# Exploring substitutions in a minibinder against a DUF3090 family protein

The target is a DUF3090 family protein from an Actinomycetota bacterium.

Target sequence: MSFHFESVDRFVAGTIGLPGEREFFIQARRAERVVTVAVEKMQVAALSDRLERLLTDLRRSDLALKVISAAVDNEALDTPIEPEFATGSMSISWDEASSTITVELYEVGSDEESSDSFLKVSLDLAQANAFVKRSKALVSSGRPPCPFCAIPVDPQGHLCPRANGYRR

Starting binder sequence: GKHKRLVDFIRLFKAEVERNGKREEYKAIPPVKIEVDDSVKEKDVKKYAREKLKIYKKEFLERVKEIANQ

Nothing here is measured in an assay; every structure and every effect on binding is a model's prediction.

## Round 1: R11Q

The starting design is our reference, the best so far. Its Arg11, on the first strand, rests against target Ser89 and forms a salt bridge with target Asp111. Relative to the reference, R11Q does not alter the predicted association.

Gln11 keeps the Ser89 contact and hydrogen-bonds to the backbone of target Gly88, which may offset the lost salt bridge. Binder Lys4 also loses its hydrogen bonds to target Glu96. We keep arginine.

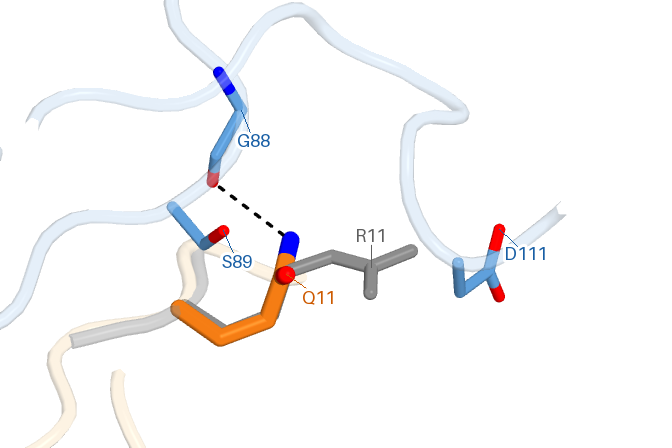
R11Q, with the old side chain in gray, the new one in orange, and target Gly88, Ser89 and Asp111 in blue. Throughout, dashed lines are the polar contacts of just the one model drawn; the text counts only contacts that most of the models share.

## Round 2: F13M

Binder Phe13, on the same strand, has no lasting contact with the target. With F13M, the modelled complex seems far more loosely bound.

Met13 finds no partner either, but the binder shifts and its Lys4 loses a hydrogen bond to target Glu96. The ring may support the binder's own fold, and so position the strand. Phenylalanine stays.

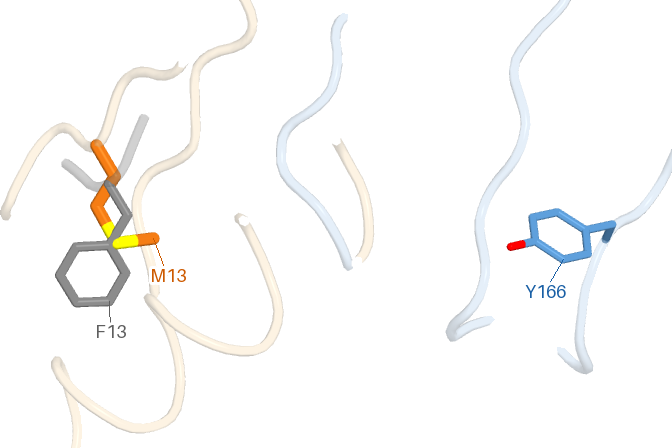
F13M, shown with target Tyr166.

## Round 3: R50K

The binder's Arg50, in its helix, only grazes target Asp111 and Glu113. With R50K, the predicted association seems to hold.

Lys50 still brushes Glu113, while binder Arg11 loses its packing against target Ser89. Either positive side chain appears adequate beside this acidic loop, and the reference stands.

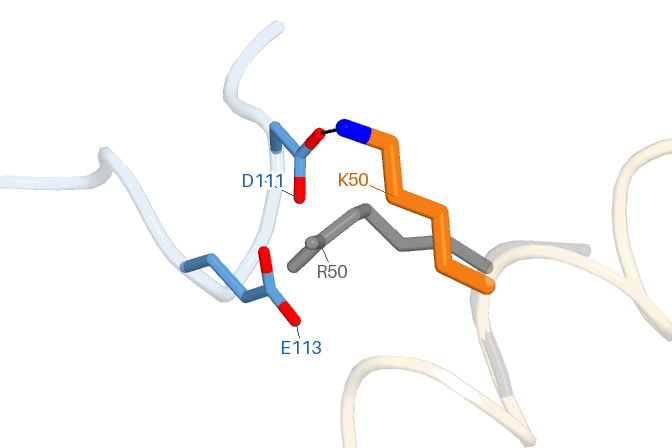
Binder R50K, shown with target Asp111 and Glu113.

## Round 4: Y56F

Tyr56, further along the binder's helix, makes no persistent target contact. The takeaway for Y56F is that predicted binding holds steady.

Phe56 is equally unengaged, suggesting that the tyrosine hydroxyl contributes little. The substitution is not carried forward.

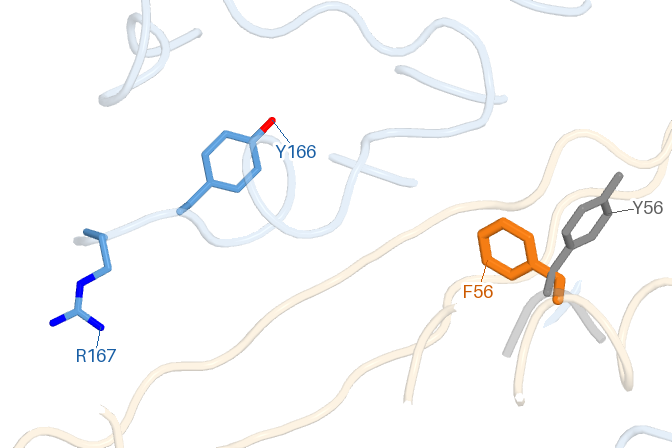
Y56F, shown with target Tyr166 and Arg167.

## Round 5: Y56E

The same binder tyrosine, without a regular target partner, now becomes a negatively charged glutamate. Y56E seems to leave predicted affinity intact.

Glu56 lies against target Arg168. Binder Lys46 gains a hydrogen bond to target Tyr106, and binder Arg50 meets target Glu112. These additions bring no net benefit, though the position evidently does not need a ring. Tyr56 remains.

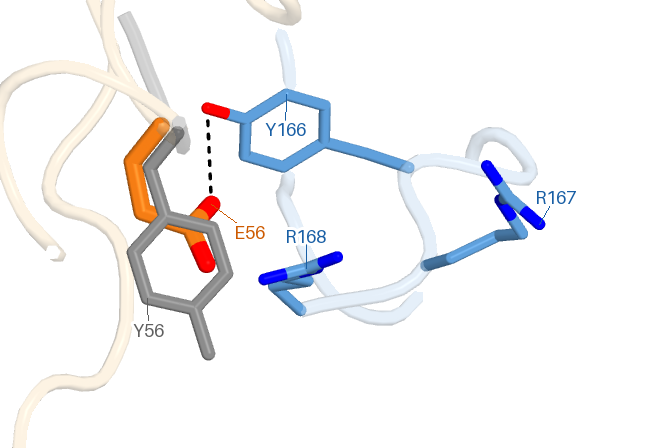
Y56E, shown with target Tyr166, Arg167 and Arg168.

## Round 6: F60H

Phe60, in the binder's helix, makes a hydrophobic contact with target Leu159. Relative to the reference, F60H greatly weakens the predicted association.

The variant cannot be placed reliably on the target, so its contacts are unknown. A smaller, more polar histidine may disrupt hydrophobic packing, either against Leu159 or within the binder. We keep phenylalanine.

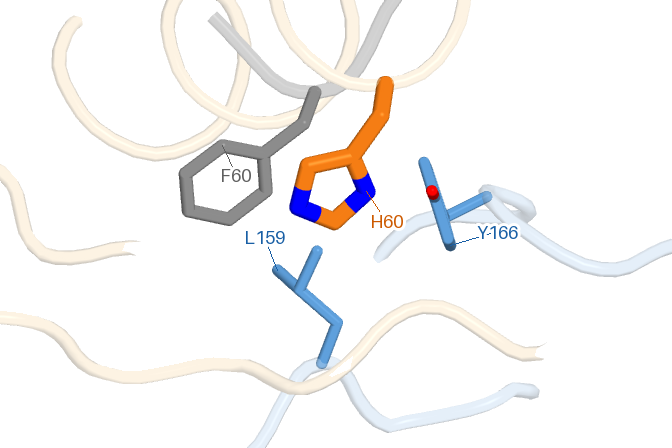
F60H laid onto the reference pose, with target Leu159 and Tyr166.

## Round 7: V7Y

Binder Val7 touches target Ser93, between two first-strand residues that hydrogen-bond to the target's backbone. With V7Y, the modelled complex seems more tightly bound.

Tyr7 still meets Ser93, but the pose adjusts. Binder His3 and Leu6 gain packing against target Glu96 and Trp94, respectively, and binder Lys46 hydrogen-bonds to target Tyr106. That bond also appears in round 5 without benefit, so better seating of the paired strands is the likelier explanation. The V7Y design becomes the reference.

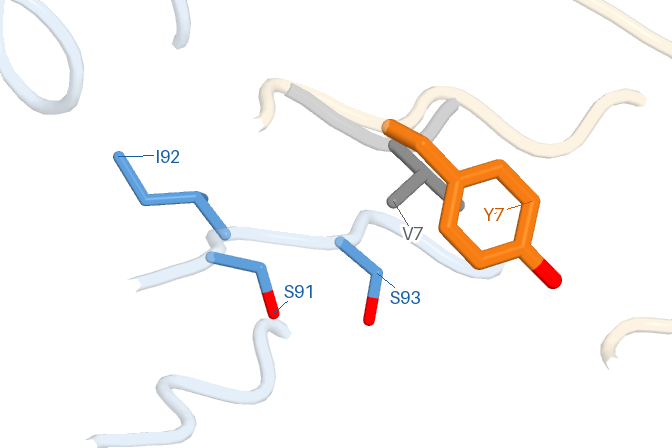
V7Y, shown with target Ser91, Ile92 and Ser93.

## Round 8: P31F

Pro31, on the binder's third strand, sits against target Ala150. With P31F, the predicted association seems to improve.

The binder repositions, and Phe31 lies against target Arg50. Binder Leu6, Asp8 and Ile10 gain packing with target Leu54, Ile92 and Ala46, respectively, while Ile10 leaves Ile92 and binder Lys46 loses its bond to target Tyr106. An aromatic face suits arginine's long, flat-tipped side chain, and removing proline may also regularize the strand. P31F joins V7Y in the reference.

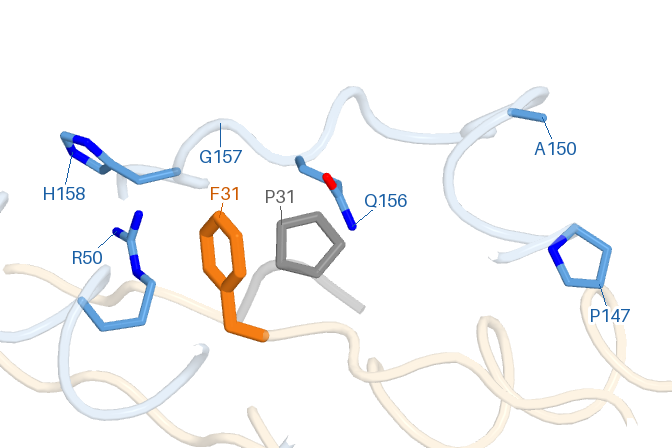
P31F, shown with target Arg50, Pro147, Ala150, Gln156, Gly157 and His158.

## Round 9: V40A

Val40, in a binder loop, nestles against target Tyr166 and Arg168. For V40A, the takeaway is that computed binding holds steady.

The shorter Ala40 loses both contacts. Binder Asp8 also stops packing against target Ile92, and binder Asp38 approaches the similarly charged target Asp95. The valine's contacts appear dispensable, but without a gain the reference stays.

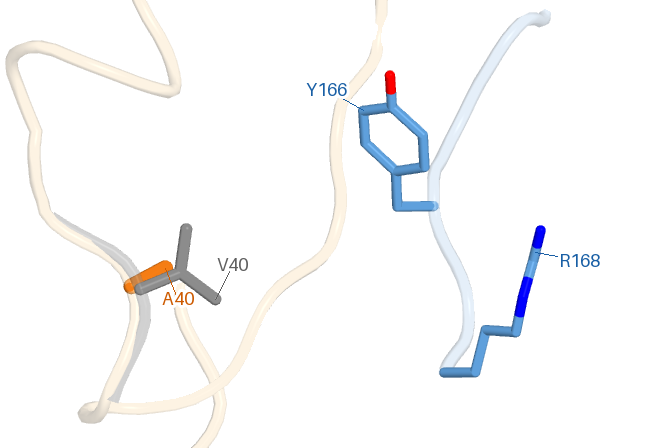
V40A, shown with target Tyr166 and Arg168.

## Round 10: K46M

In the reference, Lys46 of the binder's helix forms a salt bridge with target Glu104. K46M seems to leave predicted affinity intact.

In a shifted pose, Met46 leans on target Glu112, and binder Asp38 nears target Asp95. The salt bridge may be worth little, or the new packing may compensate for it. Lysine is retained.

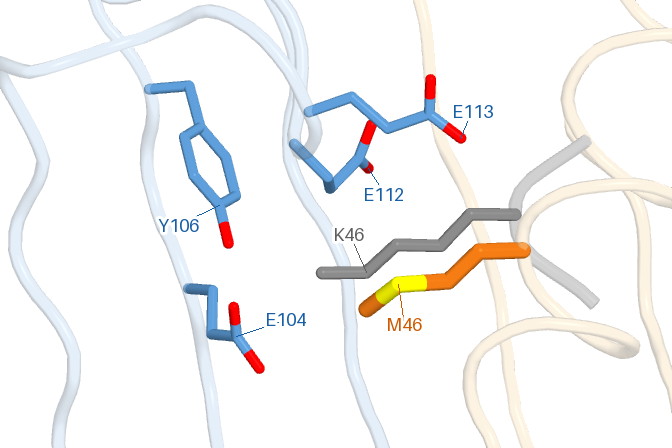
K46M, shown with target Glu104, Tyr106, Glu112 and Glu113.

## Round 11: S39Q

Binder Ser39, a loop residue, has only a glancing contact with target Arg168. Relative to the reference, S39Q does not alter the modelled association.

The pose moves, and the longer Gln39 finds no stable partner. This position probably lies too far toward the periphery to contribute, and serine stays.

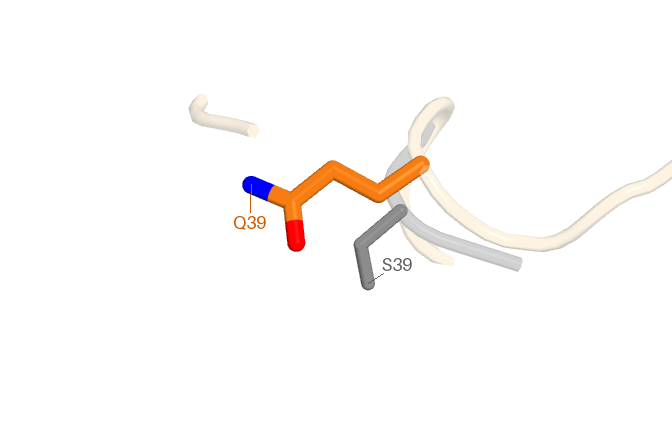
S39Q, with the old binder laid onto the new pose and no target residue near enough to draw.

## Round 12: D8W

On the first strand, binder Asp8 forms a salt bridge with target Arg50, packs against it and target Ile92, and pairs with the Ile92 backbone. With D8W, the computed complex seems just as tightly bound.

Trp8 preserves that packing and backbone bond and reaches target Leu54. As the pose shifts, binder Leu6 leaves Leu54, and binder Lys33 moves away from the like charge of target Arg50. Hydrophobic contact and reduced repulsion may balance the lost salt bridge. We keep aspartate.

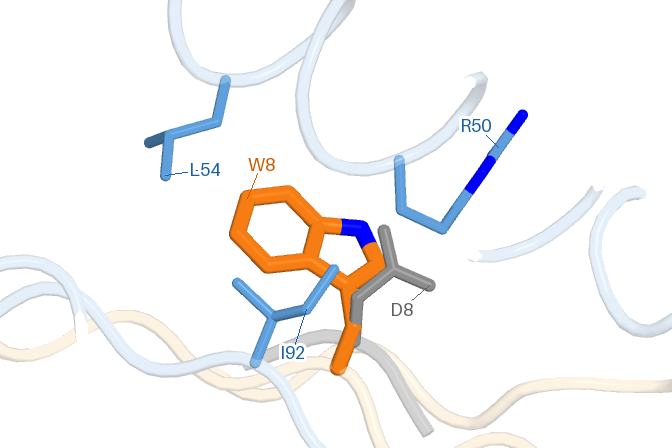
D8W, shown with target Arg50, Leu54 and Ile92.

## Round 13: Y48F

Tyr48, in the binder's helix, skims target Asn164 and Tyr166. With Y48F, the predicted association seems to hold.

The binder shifts, leaving Phe48 with no consistent target contact. The hydroxyl and those faint contacts probably add little, and the reference is unchanged.

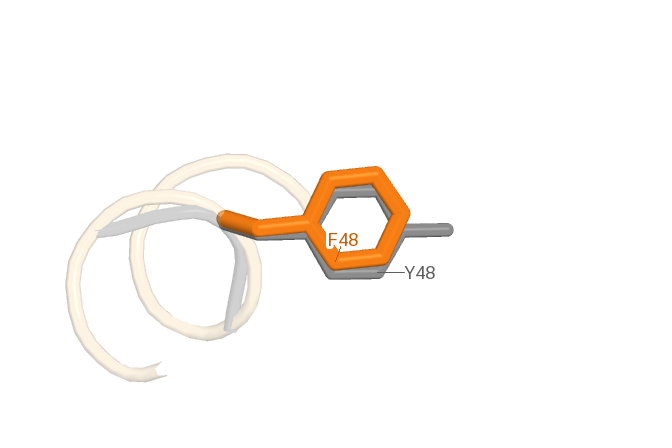
Y48F, with the old binder laid onto the new pose and no target residue within drawing range.

## Round 14: R5Y

Binder Arg5, early in the first strand, lies against target Asp95. The takeaway for R5Y is that expected binding stays level.

Tyr5 keeps that contact, suggesting that positive charge is optional here. In the altered pose, binder Tyr26 meets target Gly165 and Tyr166, but binder Arg19 nears the positive target Arg167 and binder Asp8 loses packing with target Ile92. These effects may cancel. Arg5 remains.

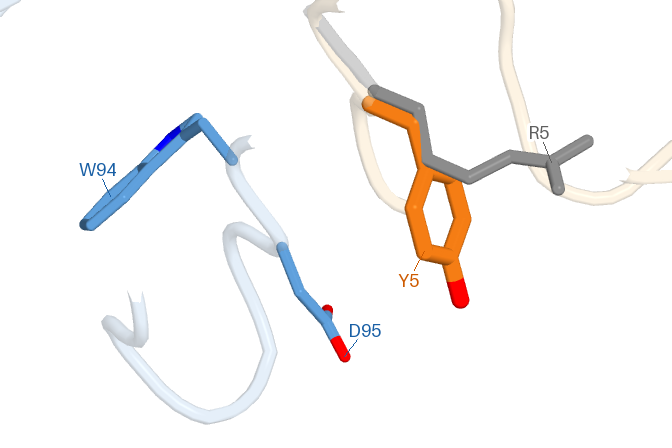
R5Y, shown with target Trp94 and Asp95.

## Round 15: R63P

Arg63, late in the binder's helix, has no sustained contact with the target. R63P seems to diminish predicted affinity sharply.

No dependable bound arrangement emerges. Proline lacks the backbone amide hydrogen that a helix uses for bonding, so it probably distorts the binder's fold. The substitution is discarded.

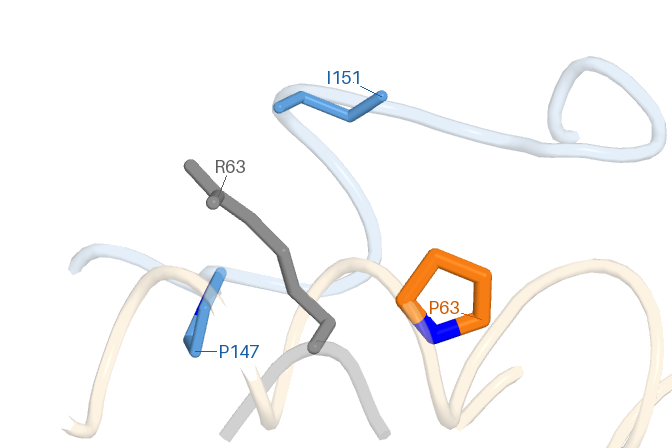
R63P laid onto the reference pose, with target Pro147 and Ile151.

## Round 16: E42N

Glu42, early in the binder's helix, sits near another negative side chain, target Glu104. Relative to the reference, E42N leaves the computed association unaltered.

Neutral Asn42 removes the like-charge pairing and makes no lasting target contact. The pose also shifts, and binder Lys46 loses its salbridge-forming contact with Glu104, possibly cancelling any relief. Glutamate stays.

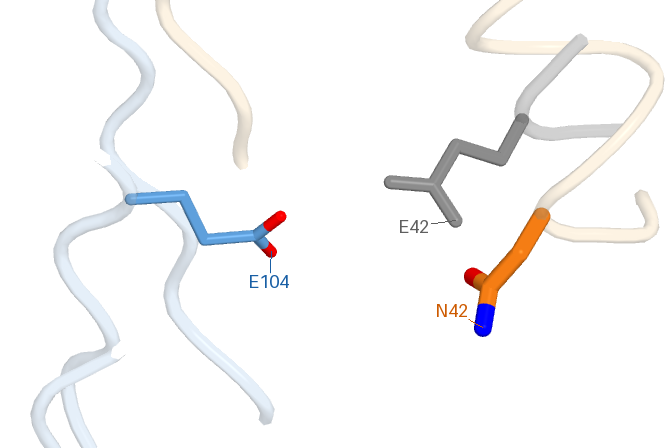
E42N, shown with target Glu104.

## Round 17: E35K

Binder Glu35, on the third strand, lightly brushes target Tyr166. With the charge reversal E35K, the modelled complex seems just as tightly bound.

Lys35 has no regular partner. The binder moves, its Asp38 nears target Asp95, and its Asp8 loses packing with target Ile92. Charge at position 35 appears to matter little, and the reference stands.

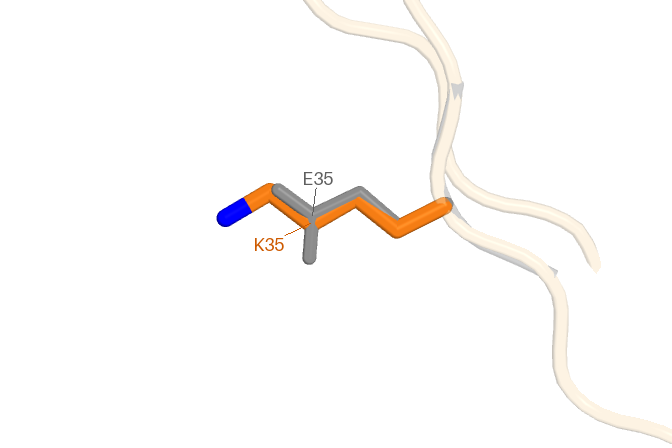
E35K, with the old binder laid onto the new pose and no target residue close enough to show.

## Round 18: E35T

Binder Glu35, with its faint contact to target Tyr166, now becomes threonine, a neutral residue common in strands. With E35T, the predicted association seems to hold.

Thr35 does not engage the target, and a shift again brings binder Asp38 near target Asp95. Negative, positive and neutral side chains fare alike, suggesting a permissive position. We keep Glu35.

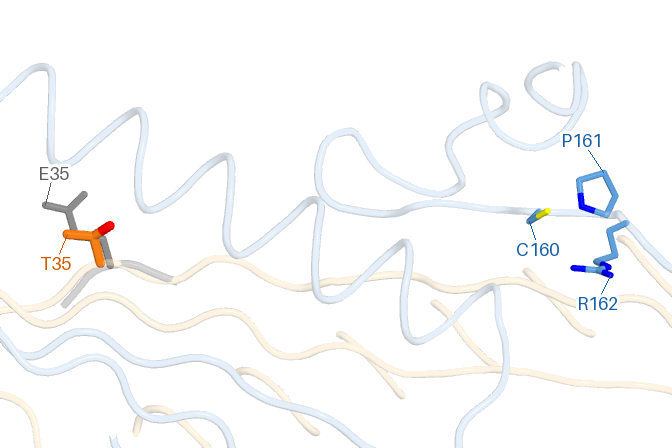
E35T, shown with target Cys160, Pro161 and Arg162.

## The final design: V7Y+P31F

The best design carries V7Y+P31F and is predicted to bind far better than the start, with a well-defined modelled interface.

Final binder sequence: GKHKRLYDFIRLFKAEVERNGKREEYKAIPFVKIEVDDSVKEKDVKKYAREKLKIYKKEFLERVKEIANQ

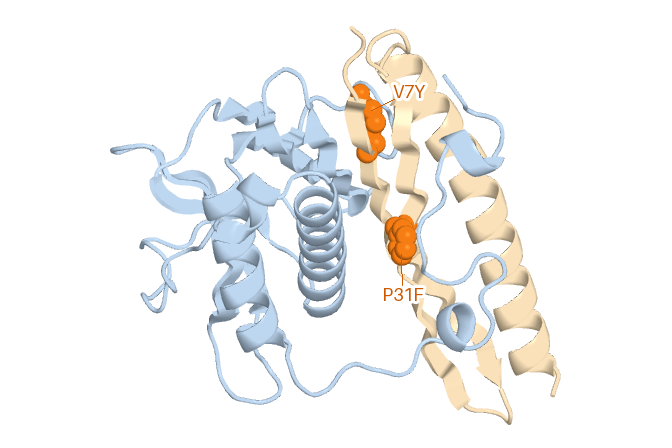
The final complex, with the target in pale blue, the binder in pale orange, and the V7Y and P31F side chains as orange spheres.

## What this target wants from a binder

The predictions favor a binder strand paired with the target's strand, with backbone hydrogen bonds from binder positions 4, 6, 8 and 10 to target Glu96, Trp94, Ile92 and Met90, respectively. Hydrophobic binder Leu6, Ile10, Leu12 and Ile29 cover the adjoining target helix, while binder Lys14 and Lys27 pair with target Glu40 and binder Lys33 with target Asp57. These side chains are never substituted, so their importance is inferred from contacts alone.

Aromatic side chains are favored at binder position 7, against target Ser93, and position 31, against target Arg50. Binder position 8 accepts aspartate or tryptophan with its backbone pairing intact. The salt bridges of binder Asp8, Arg11 and Lys46 each appear replaceable, and changing peripheral contacts with target Tyr166 and Arg168 brings no predicted gain.

The predictions also favor keeping phenylalanine at binder positions 13 and 60 and avoiding proline within the helix. None of the residues at positions 13, 60 and 63 makes a steady target contact in the final model, so their likely job is to maintain the fold that presents the binding strand.